Student: The target is the bacterial sulfur carrier protein FdhD: MTPKDSFLCDVLEYSAGAFAETSISAIAEIPLAIYLNGRKVIRLLCTGKDPEALAVGFLKSEGFLKDRNDLIEIEVEEKSRSLCVHISAHCPPFSEDAAGGSVILGSSGGAGFDKNPDPVSEINPHSDLKVSAEEILFLMRELDGRSELFRVTGGCHNAALCEPGRILIFCEDLGRHNAIDMICGKCFLEDIDTRDKLIVTTGRIGSEILVKALRIGVSVLASRSAATRLSIHLARKTGMTLIGYVRKNRLTVYNHAGRIKGIS

The starting nanobody, numbered sequentially along its chain, is: QVKLQESGGGLVQPGESLTLSCAVSVRITSLKSVGWYRQAPGKQREMVASISLSDRLDYLDSVKGRFTVSRDNTKNTVKLQMNSLKPEDTAIYYCNAIYYSRGRDVDYWGQGTQVTVSS

Predicted structure:
Amino acid sequence: MTPKDSFLCDVLEYSAGAFAETSISAIAEIPLAIYLNGRKVIRLLCTGKDPEALAVGFLKSEGFLKDRNDLIEIEVEEKSRSLCVHISAHCPPFSEDAAGGSVILGSSGGAGFDKNPDPVSEINPHSDLKVSAEEILFLMRELDGRSELFRVTGGCHNAALCEPGRILIFCEDLGRHNAIDMICGKCFLEDIDTRDKLIVTTGRIGSEILVKALRIGVSVLASRSAATRLSIHLARKTGMTLIGYVRKNRLTVYNHAGRIKGIS
Amino acid sequence: QVKLQESGGGLVQPGESLTLSCAVSVRITSLKSVGWYRQAPGKQREMVASISLSDRLDYLDSVKGRFTVSRDNTKNTVKLQMNSLKPEDTAIYYCNAIYYSRGRDVDYWGQGTQVTVSS
């Protein structure tokens, strides 16, 4: 449990026909500003956990960083109620208009910018990875079992980088985009090959999550939640294996792309 | 730039336990990995235990099940719990950190702390 990512609150709990006074933990919302080469790229809300990985992962998954060698330095500036991460890197200049200068307030949004130098539609997963439905069900159960923050607050999303049969990297944050970016950042910083790996997550798969998964380089993306129509279209166009509605004993395959055992 | 300060070494009897601690001068979440190495007299320095940014663990085979590495990101400390100590564990123990800087992984080392297990 990470106490600075949550706070105790006095509440009333209704159970067995009665209200009782008790305390629960509520998840924190900490503003994080990400700077690239001195220019603000985005402001987002997070739990404040692993801001280096979150910031690097955001820049990689949004296409600002490509190779590990492009990264020069990471500096975290802690303020009383917020964080700034300053990243120096070798990368093409970008306009503040392209980055949007926008602030993502809340847990659901991705970066709001419409000028990315590398089109995602040209990314095609190249992996012979095969997984079974039972392995995906197992990985989702393992994901659920790892989150103390979700267990005590209910206010976070989880994501993991996996092999068939085990979790390699587990990340959690109040925002579903942030959890994915933290995985990306850890892979980038640790130089982990993602091509024969999959991501399991708890949040809705919008097109921005699908795009992030493509830039991370995984071939299989599975979620407890639904995927949007645009995400399904992009998965089918790019060859990403996309799975949703992963439950105790069921899942939905939106696109198998030859990576799900038992489908011909 | 990264400074590491070990503590917790000492003289113990076989079968006893020690906890080594390492204070890190930078945020541990900015490091690729942290861990412990040791060097016995006349021997080369060897990795004992490490923990990566993503919590991947690696241990020297001879210490598996006896030693546990952990980190506290809030306190910027790394610990090595050493149980069931043996005379062959006698060595200078060094805290290690790998910091990513300017396209390269750079190793940083503490000054070491002596652990002696009497025979």
């Amino acid at each position: 449990m990470t106490p600075k990512d949550s706070f105790l609150c006095d509440v009333l709990e209704y159970s067995a026909g009665a209200f009782a006074e008790t305390s629960i933990s509520a998840i924190a919302e900490i503003p994080l500003a990400i700077y690239l080469n001195g220019r603000k790229v985005i402001r987002l809300l997070c739990t404040g956990k692993d801001p280096e990985a979150l910031a690097v992962g955001f820049l990689k998954s949004e296409g600002f960083l490509k190779d590990r060698n492009d990264l020069i330095e990471i500096e975290v500036e802690e303020k009383s109620r917020s964080l700034c991460v300053h990243i120096s890197a070798h990368c093409p200049p970008f306009s503040e208009d392209a980055a949007g200068g926008s602030v993502i307030l809340g847990s659901s949004g991705g970066a709001g910018f419409d000028k990315n130098p590398d089109p995602v539609s040209e990314i095609n997963p190249h992996s012979d990875l095969k997984v079974s439905a039972e392995e995906i069900l197992f990985l989702m159960r393992e994901l659920d079992g790892r989150s103390e923050l979700f267990r005590v607050t209910g206010g976070c999303h989880n994501a993991a980088l996996c092999e068939p049969g085990r979790i390699l990297i587990f990340c959690e944050d109040l925002g579903r985009h942030n959890a994915i970016d933290m995985i990306c950042g850890k892979c980038f910083l640790e130089d982990i090959d993602t091509r024969d790996k999959l991501i399991v997550t708890t949040g809705r798969i919008g097109s921005e999550i699908l795009v992030k998964a493509l830039r991370i380089g995984v071939s299989v993306l599975a979620s407890r939640s639904a995927a949007t129509r645009l995400s399904i279209h992009l998965a089918r166009k790019t060859g990403m294996t996309l799975i949703g509605y992963v439950r105790k004993n069921r899942l939905t395959v939106y696109n198998h792309a030859g990576r799900i055992k038992g489908i011909s | 730039q990264v400074k590491l300060q070990e503590s917790g070494g000492g003289l113990v009897q076989p079968g006893e336990s020690l906890t080594l601690s390492c204070a890190v001068s930078v945020r541990i979440t900015s490091l690729k990995s942290v861990g412990w190495y040791r060097q016995a007299p006349g021997k080369q320095r060897e990795m004992v235990a490490s923990i990566s940014l993503s919590d991947r663990l690696d241990y020297l085979d001879s210490v598996k099940g006896r030693f546990t590495v952990s980190r506290d990101n809030t306190k910027n400390t790394v610990k090595l719990q050493m149980n069931s100590l043996k005379p062959e564990d006698t060595a200078i123990y060094y805290c290690n950190a790998i910091y990513y800087s300017r396209g390269r992984d750079v190793d940083y080392w503490g000054q070491g702390t002596q652990v002696t297990v009497s025979s």

Tutor: Nothing here is measured; all structures and effects on binding are model predictions.

Student: Is binding gained or reduced with Leu53Gly and Tyr99Pro?

Tutor: Reduced, in the prediction. Leu53 in CDR2 rests against the target's Lys186, Leu189 and Glu190, whereas glycine offers only a backbone hydrogen bond to Glu190. Losing that packing probably hurts, though proline at the peripheral position 99 may also distort CDR3.

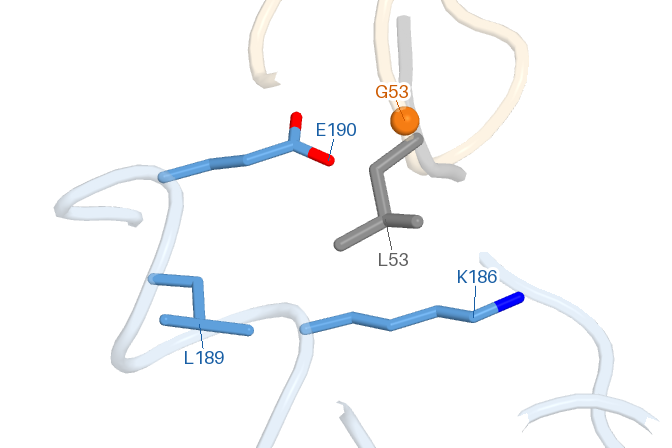
Leu53Gly, with the old side chain gray, the new residue orange, and target Lys186, Leu189 and Glu190 blue. In every panel, a dashed line is a polar contact in that particular model; the discussion ignores those that don't recur across predictions.

Student: Is binding lost with Ser30Tyr and Tyr99Phe?

Tutor: Yes, predicted binding declines sharply. Ser30 in CDR1 sits against target Glu52, while tyrosine meets target Ile74 instead, perhaps because it cannot fit the same space. Phe99 also gives up a faint contact, so neither swap can be singled out.

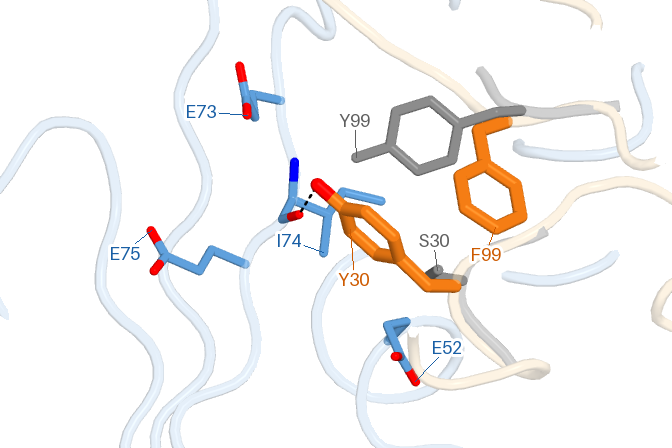
Ser30Tyr and Tyr99Phe with target Glu52, Glu73 and Ile74.

Student: Do Lys32Arg and Tyr100Leu weaken the interaction?

Tutor: No, the modelled interaction tightens, and this mutant becomes the template for further swaps. In CDR1, Arg32 keeps lysine's contact with target Glu190, adds a hydrogen bond to its backbone and reaches neighbouring Leu189. In CDR3, Leu100 surrenders tyrosine's hydrogen bonds to the target backbone at Arg68 and Leu71, but still touches both and adds Phe188, a natural partner for a nonpolar side chain. Binder Gly103 also gains a backbone bond to target Leu71.

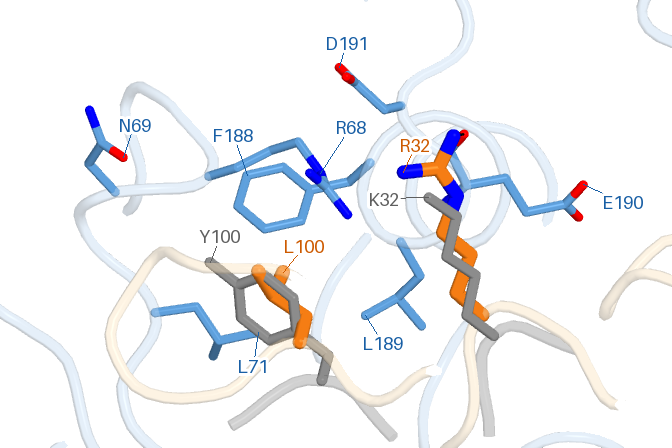
Lys32Arg and Tyr100Leu with target Arg68, Leu71, Phe188, Leu189 and Glu190.

Student: How would you characterise the impact of Thr29Arg and Ser54Thr on the bound state?

Tutor: It is predicted to be greatly destabilised. In CDR1, position 29 trades a hydrogen bond to target Glu52 for a salt bridge to Asp50. In CDR2, Thr54 keeps serine's bonds to target Glu190 and packs more widely. However, binder Arg32, Leu53 and Arg102 lose contacts, suggesting that the added bulk shifts the fit.

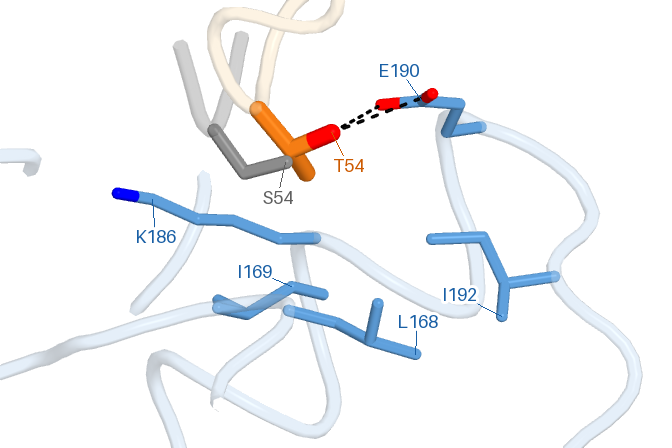
Ser54Thr with target Ile169, Lys186 and Glu190.

Student: Assess whether Ser101Phe with Gly103Tyr damages binding.

Tutor: It does; predicted binding suffers badly. In the template's CDR3, Ser101 grazes target Ile72 and Gly103 pairs with the backbone of target Leu71. Two aromatic rings might crowd that close approach, but the mutant cannot be placed reliably enough to tell.

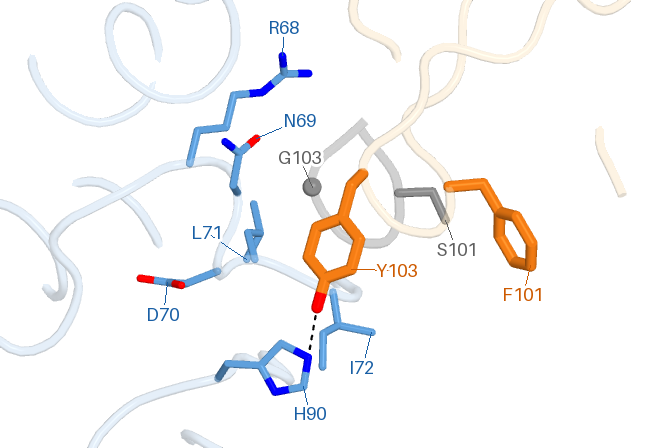
Ser101Phe and Gly103Tyr with target Asn69, Leu71 and Ile72.

Student: Is binding gained or reduced with Arg27Glu and Ser30Arg?

Tutor: Greatly reduced, by prediction. Arg27 in CDR1 forms salt bridges with target Glu52 and Glu78, so a glutamate there would probably be repelled. Arg30 also puts bulk where serine meets that same Glu52. The mutant's placement is uncertain, leaving its new contacts unknown.

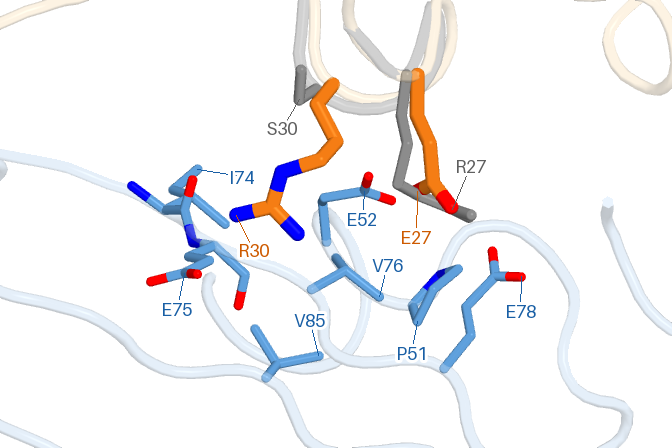
Arg27Glu and Ser30Arg laid onto the template's pose, with target Glu52, Val76 and Glu78.

Student: Is binding lost with Ser101Phe and Gly103Arg?

Tutor: Yes, computed binding falls steeply. Phe101, like serine, only brushes target Ile72. Arg103 reaches target Asn69, Ile72 and His90 but forfeits glycine's backbone bond to Leu71. The new contacts apparently cannot replace that pairing.

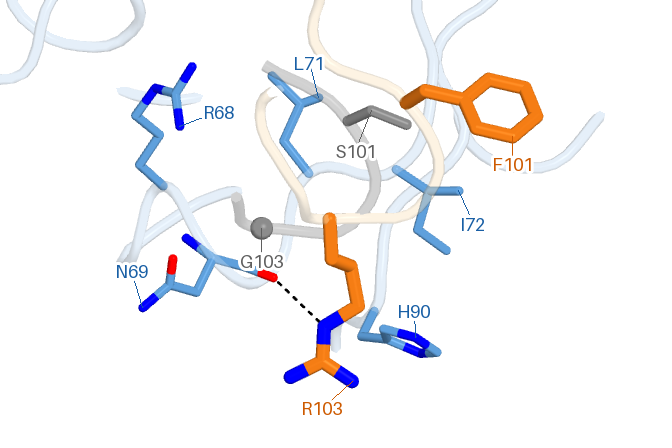
Ser101Phe and Gly103Arg with target Asn69, Leu71, Ile72 and His90.

Student: Do Thr29His and Ser52Asn weaken the interaction?

Tutor: Yes, severely, in the model. The template's Thr29 hydrogen-bonds to target Glu52, and its Ser52, in CDR2, to target Glu190. Short hydroxyl side chains suit those carboxylates, and larger replacements may spoil the geometry, although no dependable structure emerges to confirm it.

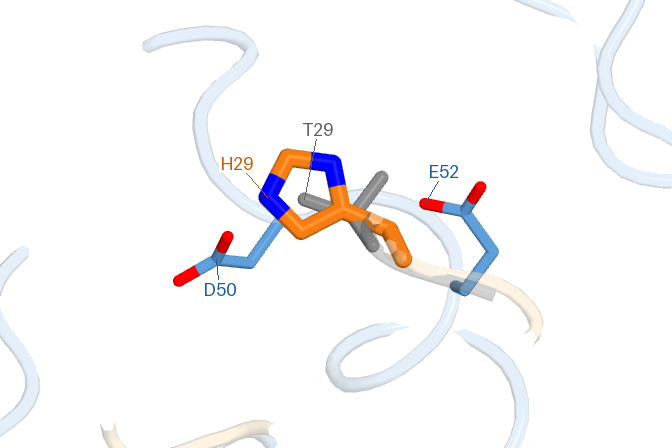
Thr29His with target Asp50 and Glu52.

Student: How do Arg102Lys and Arg104Lys affect the bound state?

Tutor: It is predicted to be stabilised, so both CDR3 swaps join the template. The contacts don't explain why. Arg102 lies against target Ile72 and bonds to its backbone, while Lys102 only skims that area in this structure. Position 104 has no lasting contact either way, and both swaps preserve charge.

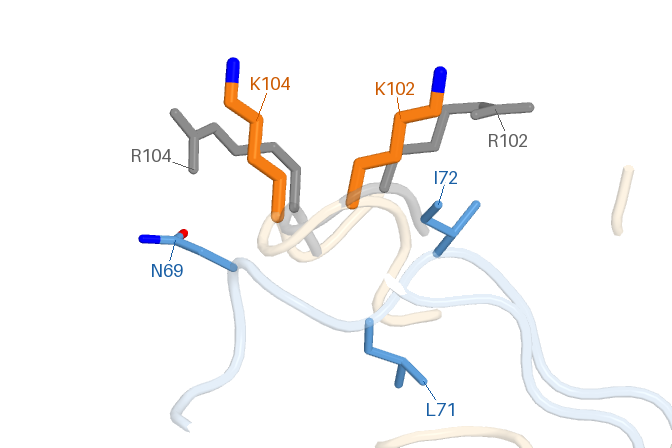
Arg102Lys and Arg104Lys with target Asn69, Leu71 and Ile72.

Student: Assess whether Arg32His with Gly103Arg damages binding.

Tutor: It does; modelled binding suffers heavily. The shorter His32 still touches target Glu190 but loses the bond to its backbone and the contact with Leu189. Arg103 drops the pairing with target Leu71 and finds no stable partner. Either loss could matter.

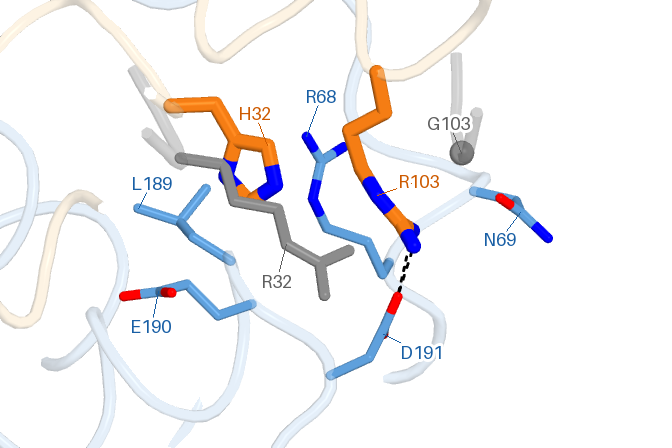
Arg32His and Gly103Arg with target Arg68, Leu189 and Glu190.

Student: Is binding gained or reduced with Tyr99Ile and Gly103Asp?

Tutor: Much reduced, the model predicts. Ile99 loses tyrosine's light touch on target Glu73 and Ile74, and Asp103 loses the bond to target Leu71. That bond disappears with either charge at 103, which suggests that glycine's size or flexibility is what counts.

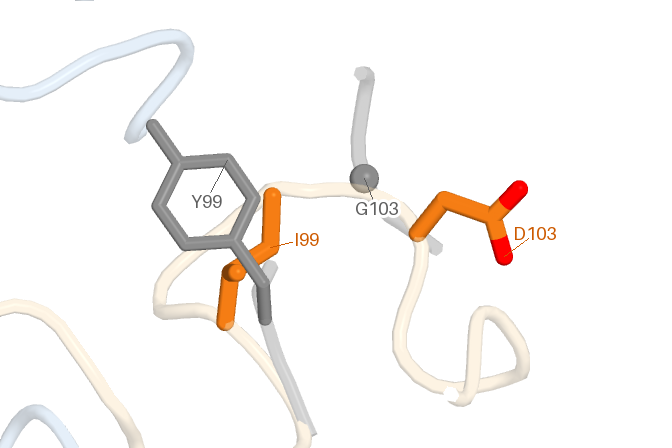
Tyr99Ile and Gly103Asp, with the old binder laid onto the new pose and no target residue near enough to draw.

Student: Is binding lost with Gly103Arg and Asp105Thr?

Tutor: Yes, a large decline is predicted. Arg103 contacts target Asn69 in place of Leu71, while neutral Thr105 removes CDR3's salt bridge to target Arg68. Binder Leu100 also parts from target Leu71 and Phe188, as though the loop has been unseated.

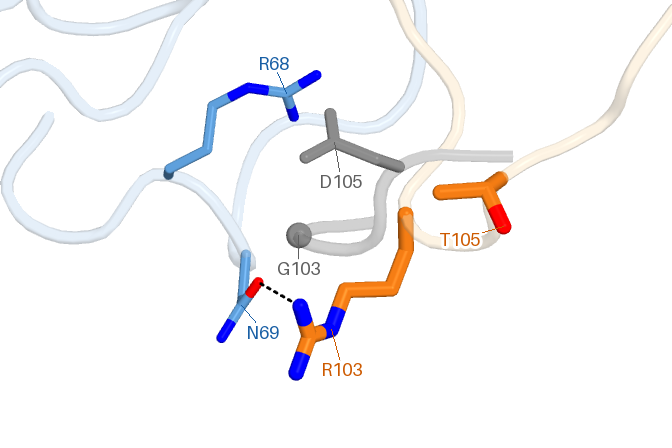
Gly103Arg and Asp105Thr with target Arg68 and Asn69.

Student: Do Ser52Thr and Leu100Trp weaken the interaction?

Tutor: Yes, the computed interaction weakens. Thr52 preserves serine's hydrogen bond to target Glu190. Trp100 still meets target Arg68 and Leu71 but misses Phe188, so its large ring may fit less well than leucine, though the pair doesn't isolate that effect.

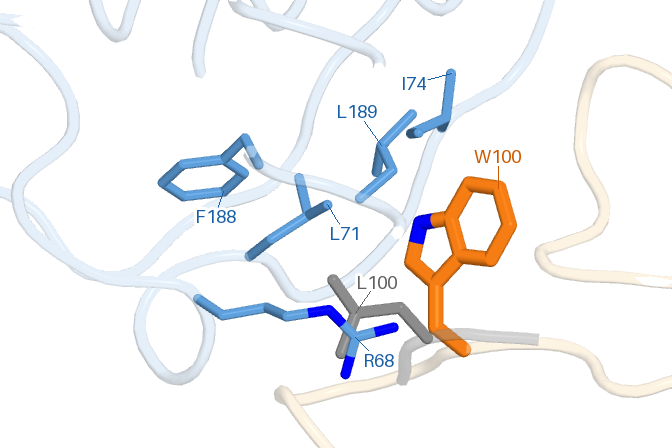
Leu100Trp with target Arg68, Leu71 and Phe188.

Student: What is the impact of Arg27Tyr and Ser54Met on the bound state?

Tutor: It is strongly destabilised in the prediction. Tyrosine cannot make Arg27's salt bridges to target Glu52 and Glu78, and methionine lacks the hydroxyl that Ser54 offers target Glu190. This reasoning rests on the template, since the mutant's docking is unclear.

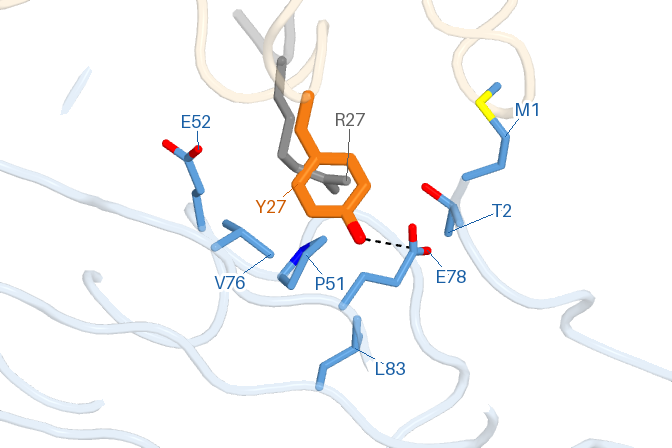
Arg27Tyr with target Glu52, Val76 and Glu78.

Student: Assess whether Ser30His with Asp105Glu damages binding.

Tutor: It does; binding is expected to suffer greatly. His30 retains contact with target Glu52 and adds Ile74, and Glu105 keeps the salt bridge to target Arg68. Yet binder Arg27 and Leu100 lose their packing against Glu52 and Arg68 respectively, so the larger side chains may displace their neighbours.

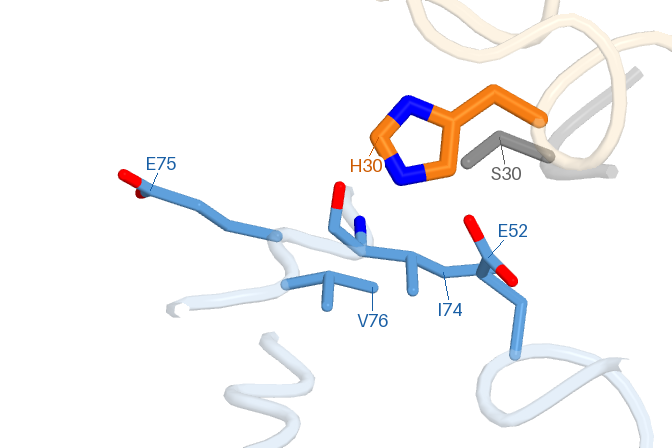
Ser30His with target Glu52 and Ile74.

Student: Is binding gained or reduced with Ser52Thr and Tyr99Arg?

Tutor: Gained, by prediction, and both swaps enter the template. Thr52 keeps the hydrogen bond to target Glu190 and now nestles against it, while binder Arg56 picks up target Ile192. Arg99 only grazes target Ile74, though its charge may suit the acidic surface nearby. Ser52Thr also appears in the less favourable Leu100Trp mutant, so its own contribution is unsettled.

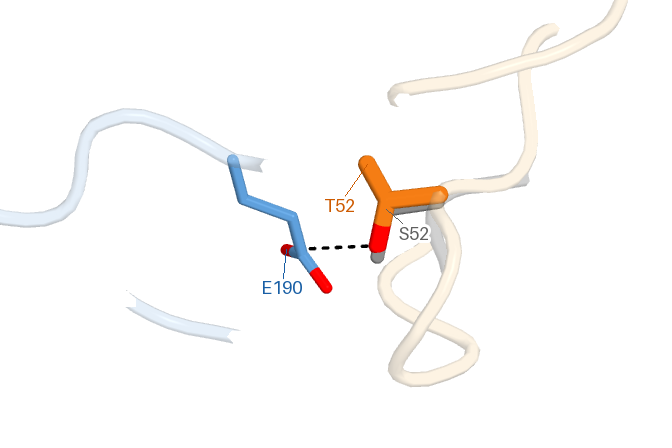
Ser52Thr with target Glu190.

Student: Is binding lost with Leu100Tyr and Lys102Gly?

Tutor: Yes, predicted binding declines. Tyr100 hydrogen-bonds to the target backbone at Arg68 and Asn69 but loses Phe188. Gly102 keeps the backbone bond to target Ile72 that Lys102 makes in this template. Binder Arg99 and Ser101 gain bonds to target Glu73, yet Gly103's pairing with target Leu71 goes. That pairing first appears alongside Leu100, hinting that leucine helps seat the loop.

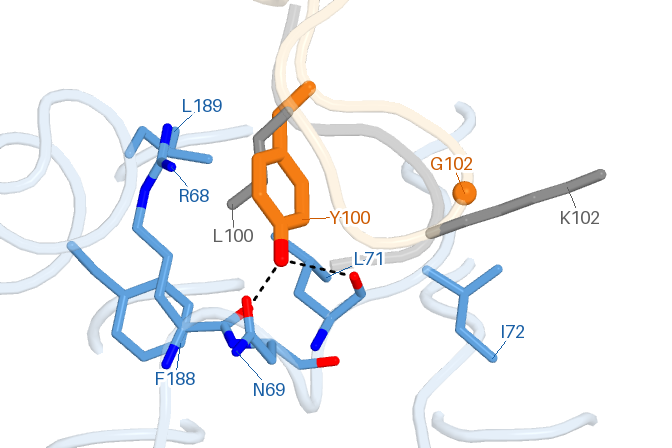
Leu100Tyr and Lys102Gly with target Arg68, Asn69, Ile72 and Phe188.

Student: Which design comes out best overall?

Tutor: The template carrying Lys32Arg, Ser52Thr, Tyr99Arg, Tyr100Leu, Arg102Lys and Arg104Lys. It is predicted to bind far better than the start, with a confidently modelled interface. Its sequence is: QVKLQESGGGLVQPGESLTLSCAVSVRITSLRSVGWYRQAPGKQREMVASITLSDRLDYLDSVKGRFTVSRDNTKNTVKLQMNSLKPEDTAIYYCNAIRLSKGKDVDYWGQGTQVTVSS

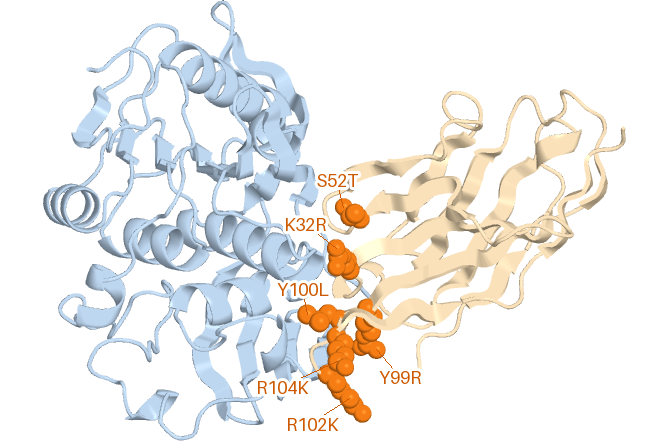
The final complex, with the target pale blue, the binder pale orange and side chains that differ from the start as orange spheres.

Student: What does this target want from a binder?

Tutor: The predictions favour three features, although paired swaps make each position's role an inference. First, two acidic target sites call for positive charge and compact hydroxyl side chains. Binder Arg27 bridges target Glu52 and Glu78, with Thr29 and Ser30 also meeting Glu52. Binder Arg32, Thr52, Ser54 and Arg56 surround target Glu190, with Leu53 supplying nonpolar packing.

Second, the target's Leu71 and Phe188 suit a medium-sized nonpolar residue at binder position 100, with leucine favoured over tyrosine or tryptophan.

Third, CDR3 does best lying close enough for positions 102 and 103 to pair with the target backbone at Ile72 and Leu71, with glycine at 103 and Asp105 bridging to target Arg68.

The predictions argue against removing the charge at binder positions 27 or 105, enlarging 29, 30 or 54, or adding a side chain at 103, even when such swaps create new contacts.